# Tuning a minibinder against a fish RGS protein

The target is an RGS domain-containing protein from the Percomorphaceae fishes, and the sequence used may be just one domain of it. Its site is a largely hydrophobic helical surface, bordered by an N-terminal loop and the chain's C-terminus.

Target sequence: MSSVVSSGSIQRDRFHFGTCSGGLHVFRGFLRSEFSEENLEFWLACEDYGVSRSNLQKTKASSIYSQFINPDAPKEVNLDAETREALLSVMDSPCADTFKEAQQKIYNLMAKDSFPRFLRSHQCIEAIKAF

Starting binder: QIKFFFKFSDHDQKLLKDFEKELEEAKKKGKSAEEIIKIILKFVDENKDNDNLFIIIFYLLAFIINISQ

Here is the predicted structure of the unmutated complex.
Amino acid sequence: MSSVVSSGSIQRDRFHFGTCSGGLHVFRGFLRSEFSEENLEFWLACEDYGVSRSNLQKTKASSIYSQFINPDAPKEVNLDAETREALLSVMDSPCADTFKEAQQKIYNLMAKDSFPRFLRSHQCIEAIKAF
Amino acid sequence: QIKFFFKFSDHDQKLLKDFEKELEEAKKKGKSAEEIIKIILKFVDENKDNDNLFIIIFYLLAFIINISQ
Repeated sequence: MSSVVSSGSIQRDRFHFGTCSGGLHVFRGFLRSEFSEENLEFWLACEDYGVSRSNLQKTKASSIYSQFINPDAPKEVNLDAETREALLSVMDSPCADTFKEAQQKIYNLMAKDSFPRFLRSHQCIEAIKAF
Repeated sequence: QIKFFFKFSDHDQKLLKDFEKELEEAKKKGKSAEEIIKIILKFVDENKDNDNLFIIIFYLLAFIINISQ
């Protein structure tokens, strides 16, 4: 039941790691062409953070903040000042849901803006044409 | 490389299976890539409140890419 099968016929509770890598790669390339890859990277980092052991979360939270949240961050994502300040106030003792609100906001941004454009992009159309 | 090990809920598994069937039927009917994109866009709109929508769509795209090999 918990075993992983590499074919596309898997319909169980398991998500095969390699199964979505092609789709994720295509979307990442599209975002890179729009200079907004940081949104996906942030979203993925938050997902990884939330499933991490508590003893790793403080280090990962600091890394996420410095890379994506700090106004001087090299991969700054577009968050309002209130959300950014709330995150800063909890960096000393973060918990599993620390980034959930910020993650949802960036998800909503991509879902309403980048993702519809991606679905109509040449990158997505070319992937579908192979079907 | 990010390690995604998602456990789809029973609801999401049924949603995925039903939509895969719809895509396969569209392929059998010879629908164009543009028509298939419209089907996907409708699915996205119908499921816009599903927190796993991105992962579901990435899985479907990977599924489509892999079976075309």

The binder has 69 residues, forming an N-terminal loop and three helices. Each round makes one or two swaps in the parent, the best design so far. All structures here are predicted, and every effect on binding is computed from them rather than measured.

## Round 1: F8Y

With F8Y, predicted binding is essentially unchanged. In the binder's N-terminal loop, F8 rests against target F15, whereas Y8 only grazes target R12, D13 and R14. The added hydroxyl appears to trade an aromatic contact for a looser position beside charged residues, with no net benefit. F8 stays.

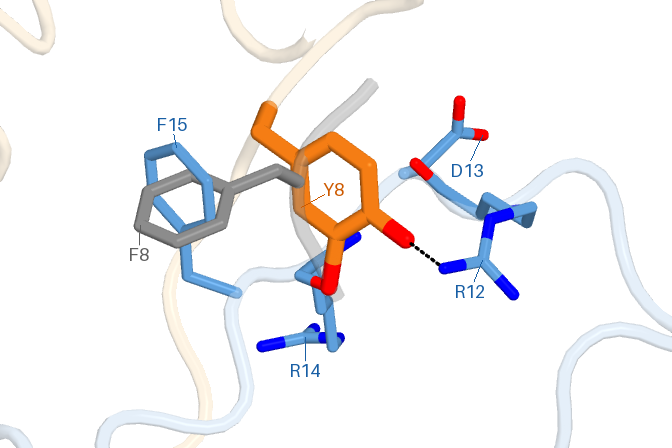
F8Y near target R12, D13, R14 and F15, with the old side chain gray, the new one orange and target residues blue. Here and below, any dashes link polar atoms that lie close in one sampled model; the description keeps to bonds found in a majority of the models.

## Round 2: F54M and I55L

F54M and I55L together make the modelled interaction stronger. Both lie in the binder's helix 3. M54 keeps the phenylalanine's contacts with target Y107, M110, A111 and F115, reaches target F27 too, and hydrogen bonds to Y107 through the backbone. L55 holds on to target W43 but leaves target F15.

Flexible methionine may fit this hydrophobic pocket more easily than a rigid ring. However, the pose also shifts, bringing binder F4 and F6 onto target L24, and neither swap can be credited alone. Both are carried forward.

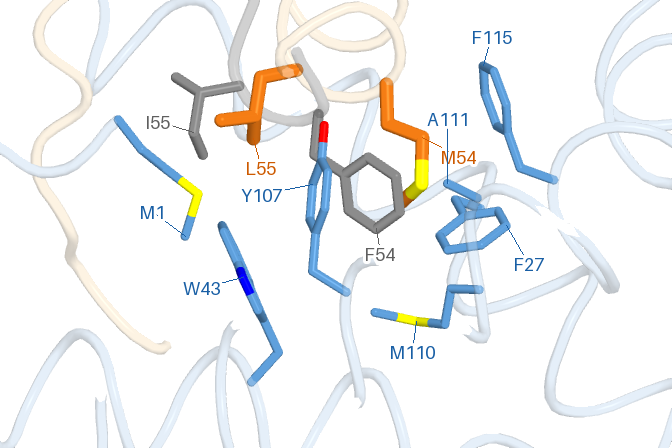
F54M and I55L with target F27, W43, Y107, M110, A111 and F115.

## Round 3: L53I and A62E

Predicted affinity holds about level with L53I and A62E. In helix 3, binder position 53 only brushes target Y107 with either side chain. E62 retains alanine's contact with target C20 and adds a hydrogen bond to the backbone of target G22. Lost contacts elsewhere, including binder M54 with target F27, may offset that bond. Neither swap is kept.

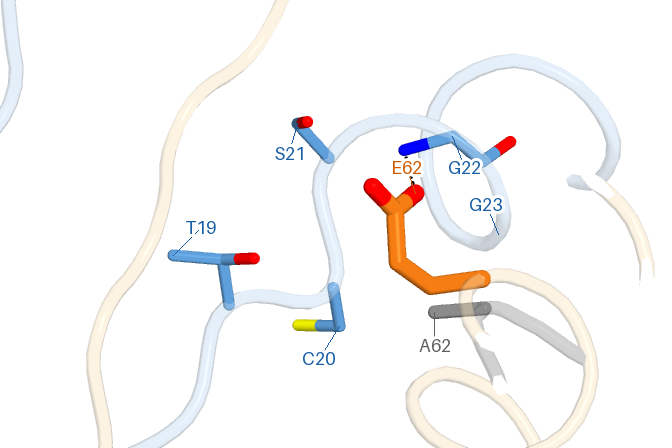
A62E beside target T19, C20, S21, G22 and G23.

## Round 4: I2P

The I2P variant is more likely to bind, by the model. Neither the parent's isoleucine nor the proline makes a lasting target contact, so any effect seems indirect. Binder F4 gains target E47 and binder L16 gains target F15, while binder F6 leaves target C20, L24 and W43. Proline restricts the backbone and may change how the loop settles, though these mixed changes give no clear explanation. P2 joins the parent.

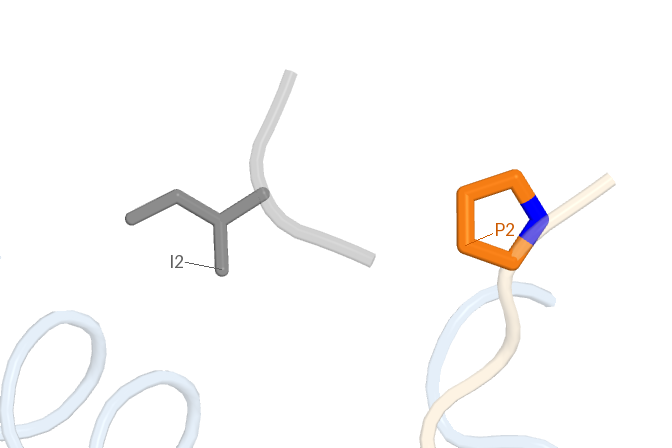
I2P, with the old binder laid onto the new pose and no target residue near enough to draw.

## Round 5: Q13I

Q13I underperforms the parent in silico. From the binder's helix 1, Q13 lies against target F15, while I13 finds no stable partner. Binder F6 regains target W43, evidently without compensating. The shorter, β-branched side chain may be poorly shaped to reach the target's loop from here. Q13 is retained.

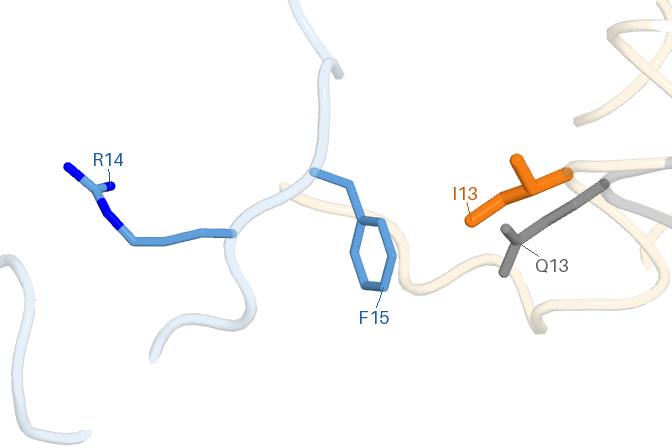
Q13I next to target R14 and F15.

## Round 6: K3S and I64A

Predicted binding is reduced by K3S and I64A. Binder loop position 3 has no consistent target contact before or after. In helix 3, A64 still touches target F131, but offers that ring less hydrophobic surface than isoleucine. Binder L61 also loses target I128, and binder Q13 loses target F15. Thinner packing at the target's C-terminus is a plausible cause, although K3S may contribute. Both are dropped.

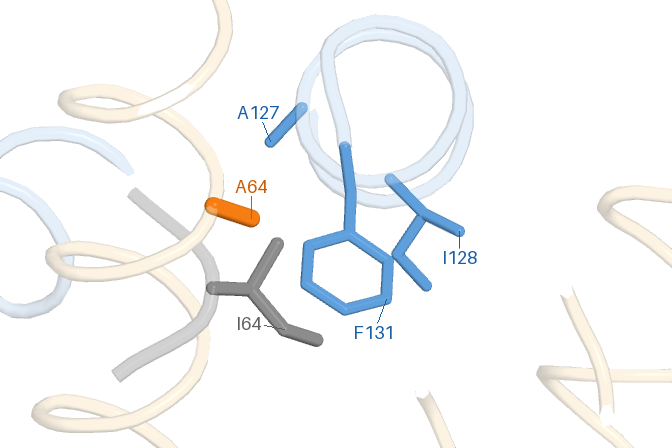
I64A with target A127, I128 and F131.

## Round 7: L16Y and A33Y

Combining L16Y and A33Y gives higher predicted affinity. In helix 1, binder position 16 switches from target F15 to F17, pairing two aromatic rings. In helix 2, Y33 meets target K129 as alanine did, but with a broad face that could suit lysine's long aliphatic stem.

Binder F6 also gains target W43 and E47, while a few other contacts fall away, including binder F58 with target F115. The benefit belongs to the pair, and both tyrosines enter the parent.

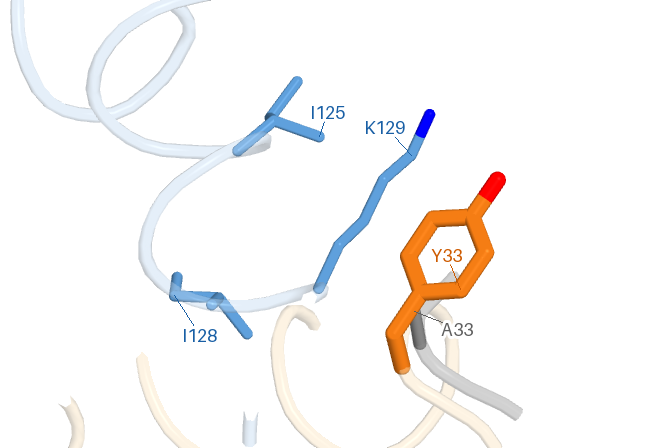
A33Y beside target I125, I128 and K129.

## Round 8: I37V

I37V leaves the modelled interaction about as strong as before. On the binder's helix 2, I37 spans target I125 and I128, and the shorter valine reaches only I128. The I125 contact therefore looks dispensable. The parent keeps I37.

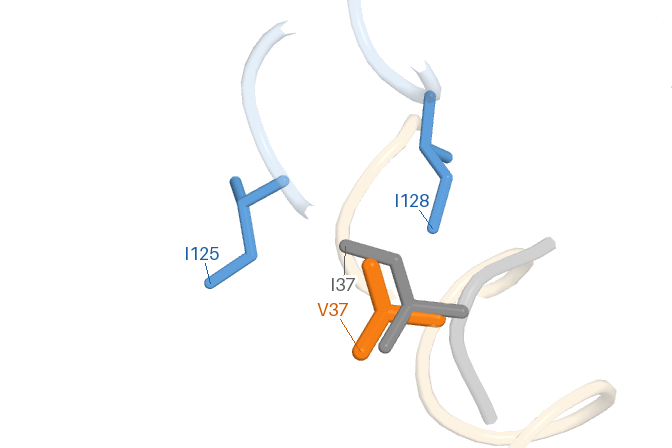
I37V facing target I125 and I128.

## Round 9: I57H

With I57H, the design is far less likely to bind, by the model. I57 in the binder's helix 3 sits against target F115. The variant has no reliable predicted pose, so its contacts cannot be read. A polar imidazole probably suits this greasy spot poorly, since burying it would leave its nitrogens needing partners. I57 stays.

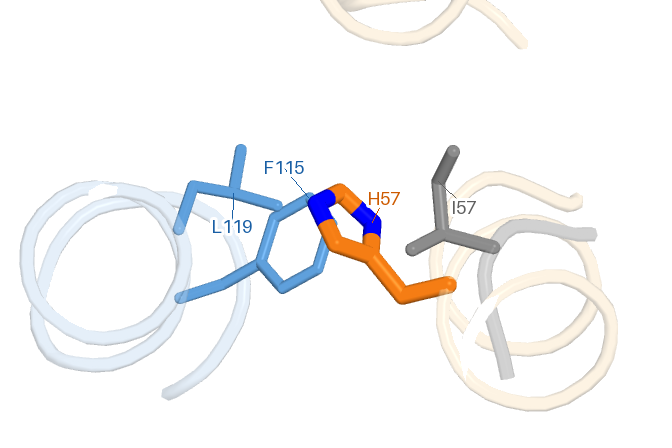
I57H near target F115 and L119, with the variant laid onto the earlier design's pose.

## Round 10: I37M

The I37M variant performs much like the parent in silico. Binder M37 keeps target I128 and gives up I125, as valine did, while binder L61 loses target C124. All three hydrophobic side chains tried here reach I128, which suggests their exact shape matters little. The swap is not adopted.

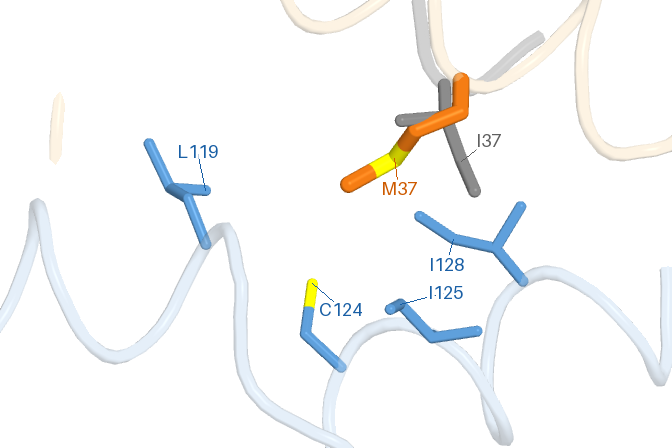
I37M among target L119, C124, I125 and I128.

## Round 11: F6Y and V44D

F6Y and V44D produce no clear change in predicted binding. Binder loop residue F6 contacts target C20, W43 and E47, whereas Y6 exchanges that packing for a hydrogen bond to E47. Binder F4 takes over target C20 and W43, perhaps covering the loss.

In helix 2, binder D44 still touches target L119. A carboxylate is an unlikely partner for leucine, so this position may be partly exposed, or the other swap may mask a cost. The parent is unchanged.

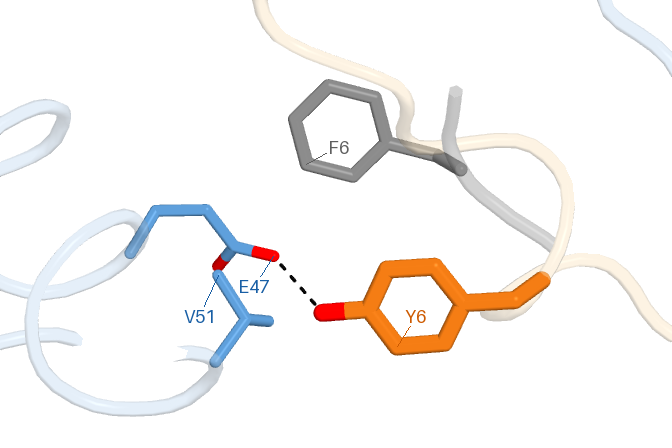
F6Y near target E47 and V51, with the old binder laid onto the new pose.

## Round 12: Y16R

Predicted affinity is about the same after Y16R. Binder Y16 leans on target F17, while R16 settles against nothing on the target. Meanwhile, binder F4 picks up target E47 and binder L55 picks up target Y107. The ring pairing at position 16 thus seems replaceable. Y16 remains.

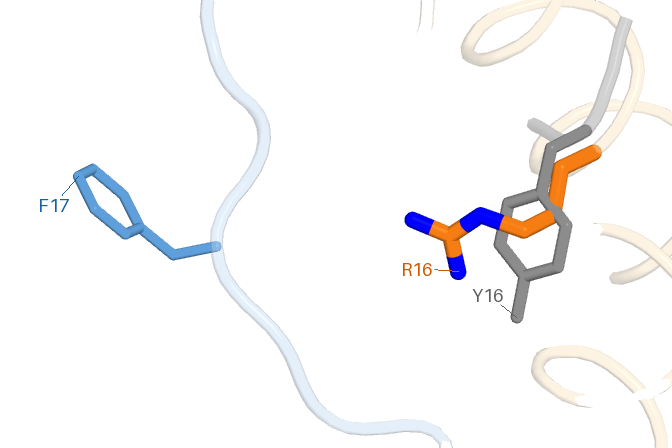
Y16R beside target F17.

## Round 13: I36D and I64V

The modelled interaction gets much weaker with I36D and I64V. In the binder's helix 2, I36 bridges target I128 and F131, but D36 touches only F131. V64 in helix 3 still meets F131, while binder L23 loses it. Binder Y33 and L61 gain target I128 without rescuing the design.

Placing a charge in this hydrophobic cluster is the likeliest problem. Yet both variants that shorten binder position 64 fare worse, so valine may share the blame. Both swaps are discarded.

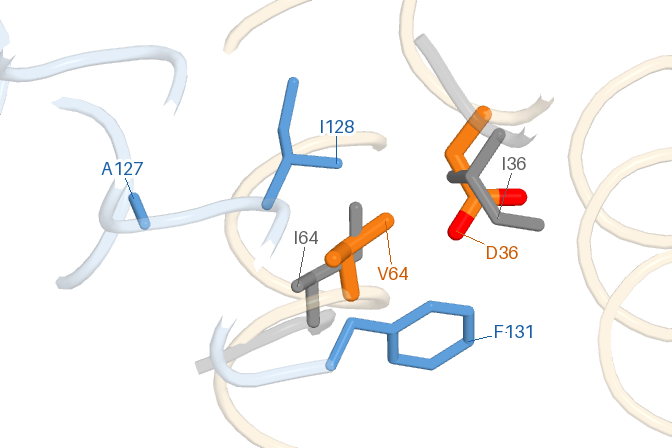
I64V and I36D around target A127, I128 and F131.

## Round 14: A62L

A62L sharply lowers predicted affinity. A62 in the binder's helix 3 fits closely against target C20 and G22, whereas leucine merely skims target residues 20 to 23. The pose shifts, pulling binder Y59 off target T19 and C20 and binder L23 off target F131.

Size alone is an incomplete explanation, because glutamate was tolerated alongside L53I in an earlier parent. Glutamate could hydrogen bond to the target backbone here, while leucine brings branched bulk with no such option. A62 is kept.

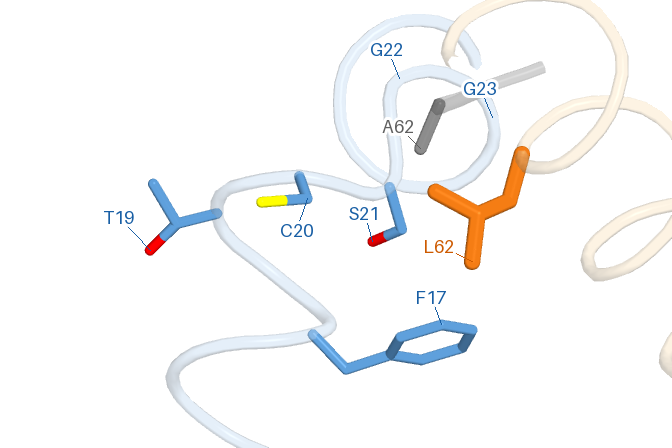
A62L against target F17, T19, C20, S21, G22 and G23.

## Round 15: F6N and M54L

The variant carrying F6N and M54L badly underperforms in silico. No trustworthy pose emerges, so only the parent's contacts offer clues. Asparagine removes the binder loop's ring from target C20, W43 and E47. Leucine branches where methionine is slender, and may fit differently among target Y107, M110, A111 and F115. Either swap or both could be responsible, and neither is carried forward.

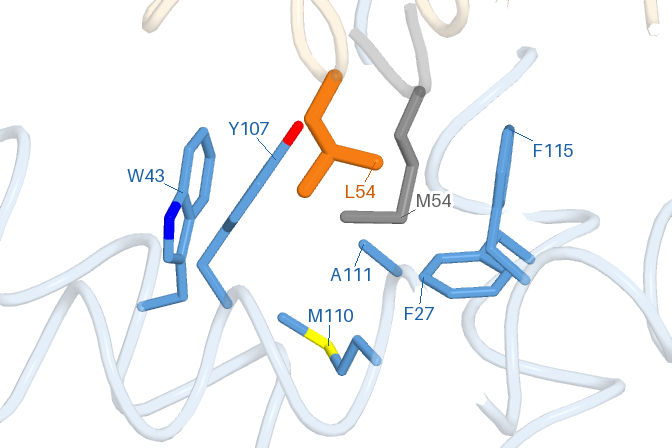
M54L with target F27, W43, Y107, M110, A111 and F115.

## Round 16: Q13L

With Q13L, the design is about as likely to bind, by the model. Binder Q13 now contacts target F15 and F17, while L13 only lightly meets target R12 and H16. Lost ring contact alone therefore cannot explain the earlier Q13I result. Isoleucine's β-branching may sit less comfortably in helix 1, though the parents also differ. Q13 stays.

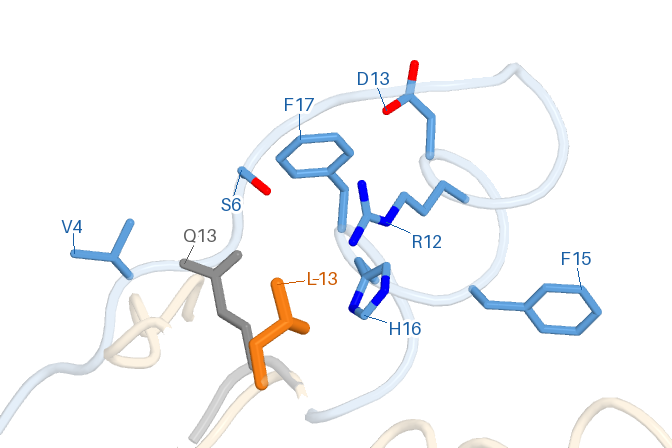
Q13L near target R12, D13, F15, H16 and F17.

## Round 17: Y33A and I57G

Y33A and I57G greatly reduce predicted binding. Binder A33 still reaches target K129 and adds I128, but G57 has almost no contact with target F115. Binder F6 also loses target W43 and E47, and binder L23 loses target F131.

Glycine removes hydrophobic packing and tends to destabilize helices. Given the I57H result, and since earlier parents carried A33, position 57 is the stronger suspect, although this pair does not isolate it. Neither swap is kept.

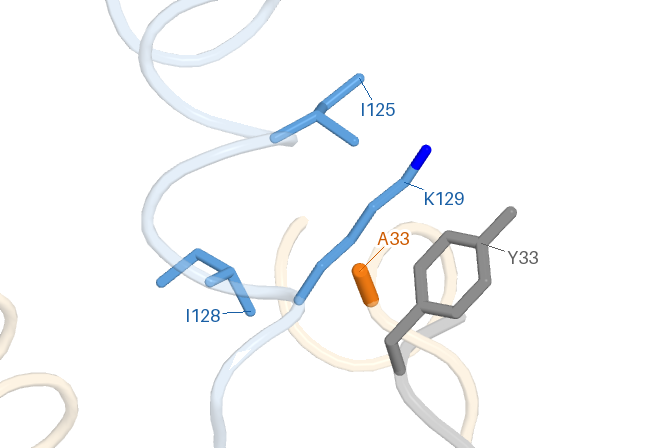
Y33A beside target I125, I128 and K129.

## The final design

The best design is the parent from round 7, carrying I2P, L16Y, A33Y, F54M and I55L. Its predicted binding is greatly improved over the start, and its interface is modelled with confidence.

Final binder: QPKFFFKFSDHDQKLYKDFEKELEEAKKKGKSYEEIIKIILKFVDENKDNDNLMLIIFYLLAFIINISQ

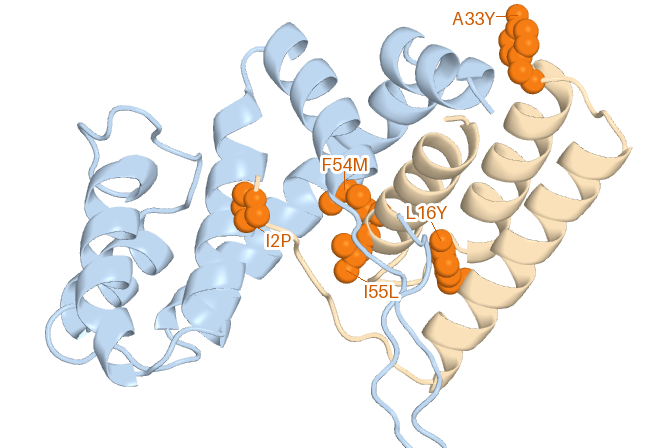
The whole final complex, with the target pale blue, the binder pale orange and side chains that differ from the start as orange spheres.

## What this target wants

The predictions favor a hydrophobic face on the binder's helix 3. Binder M54 fills the pocket of target Y107, M110, A111 and F115, and binder L55 meets target W43, a pair favored together. Binder I57 covers target F115 and appears to need an aliphatic side chain. Binder F58 and L61 extend the face over target L24, F27 and F118, though neither was varied. Alanine suits binder position 62, close to target C20 and G22.

Around target I128 and F131, the model prefers isoleucine at binder positions 36 and 64, on evidence from paired swaps, while position 37 accepts several hydrophobic shapes. Toward the periphery it favors proline at binder position 2, an aromatic ring at 6, and the tyrosine pair at 16 and 33, although arginine serves about as well at 16.

The predictions argue most directly against histidine at binder position 57, leucine at 62 and isoleucine at 13. Paired swaps also caution against glycine at 57, aspartate at 36, shortening 64, and combining N6 with L54. The variants with new side-chain hydrogen bonds bring no predicted gain, so well-fitted hydrophobic packing looks like the first thing to preserve.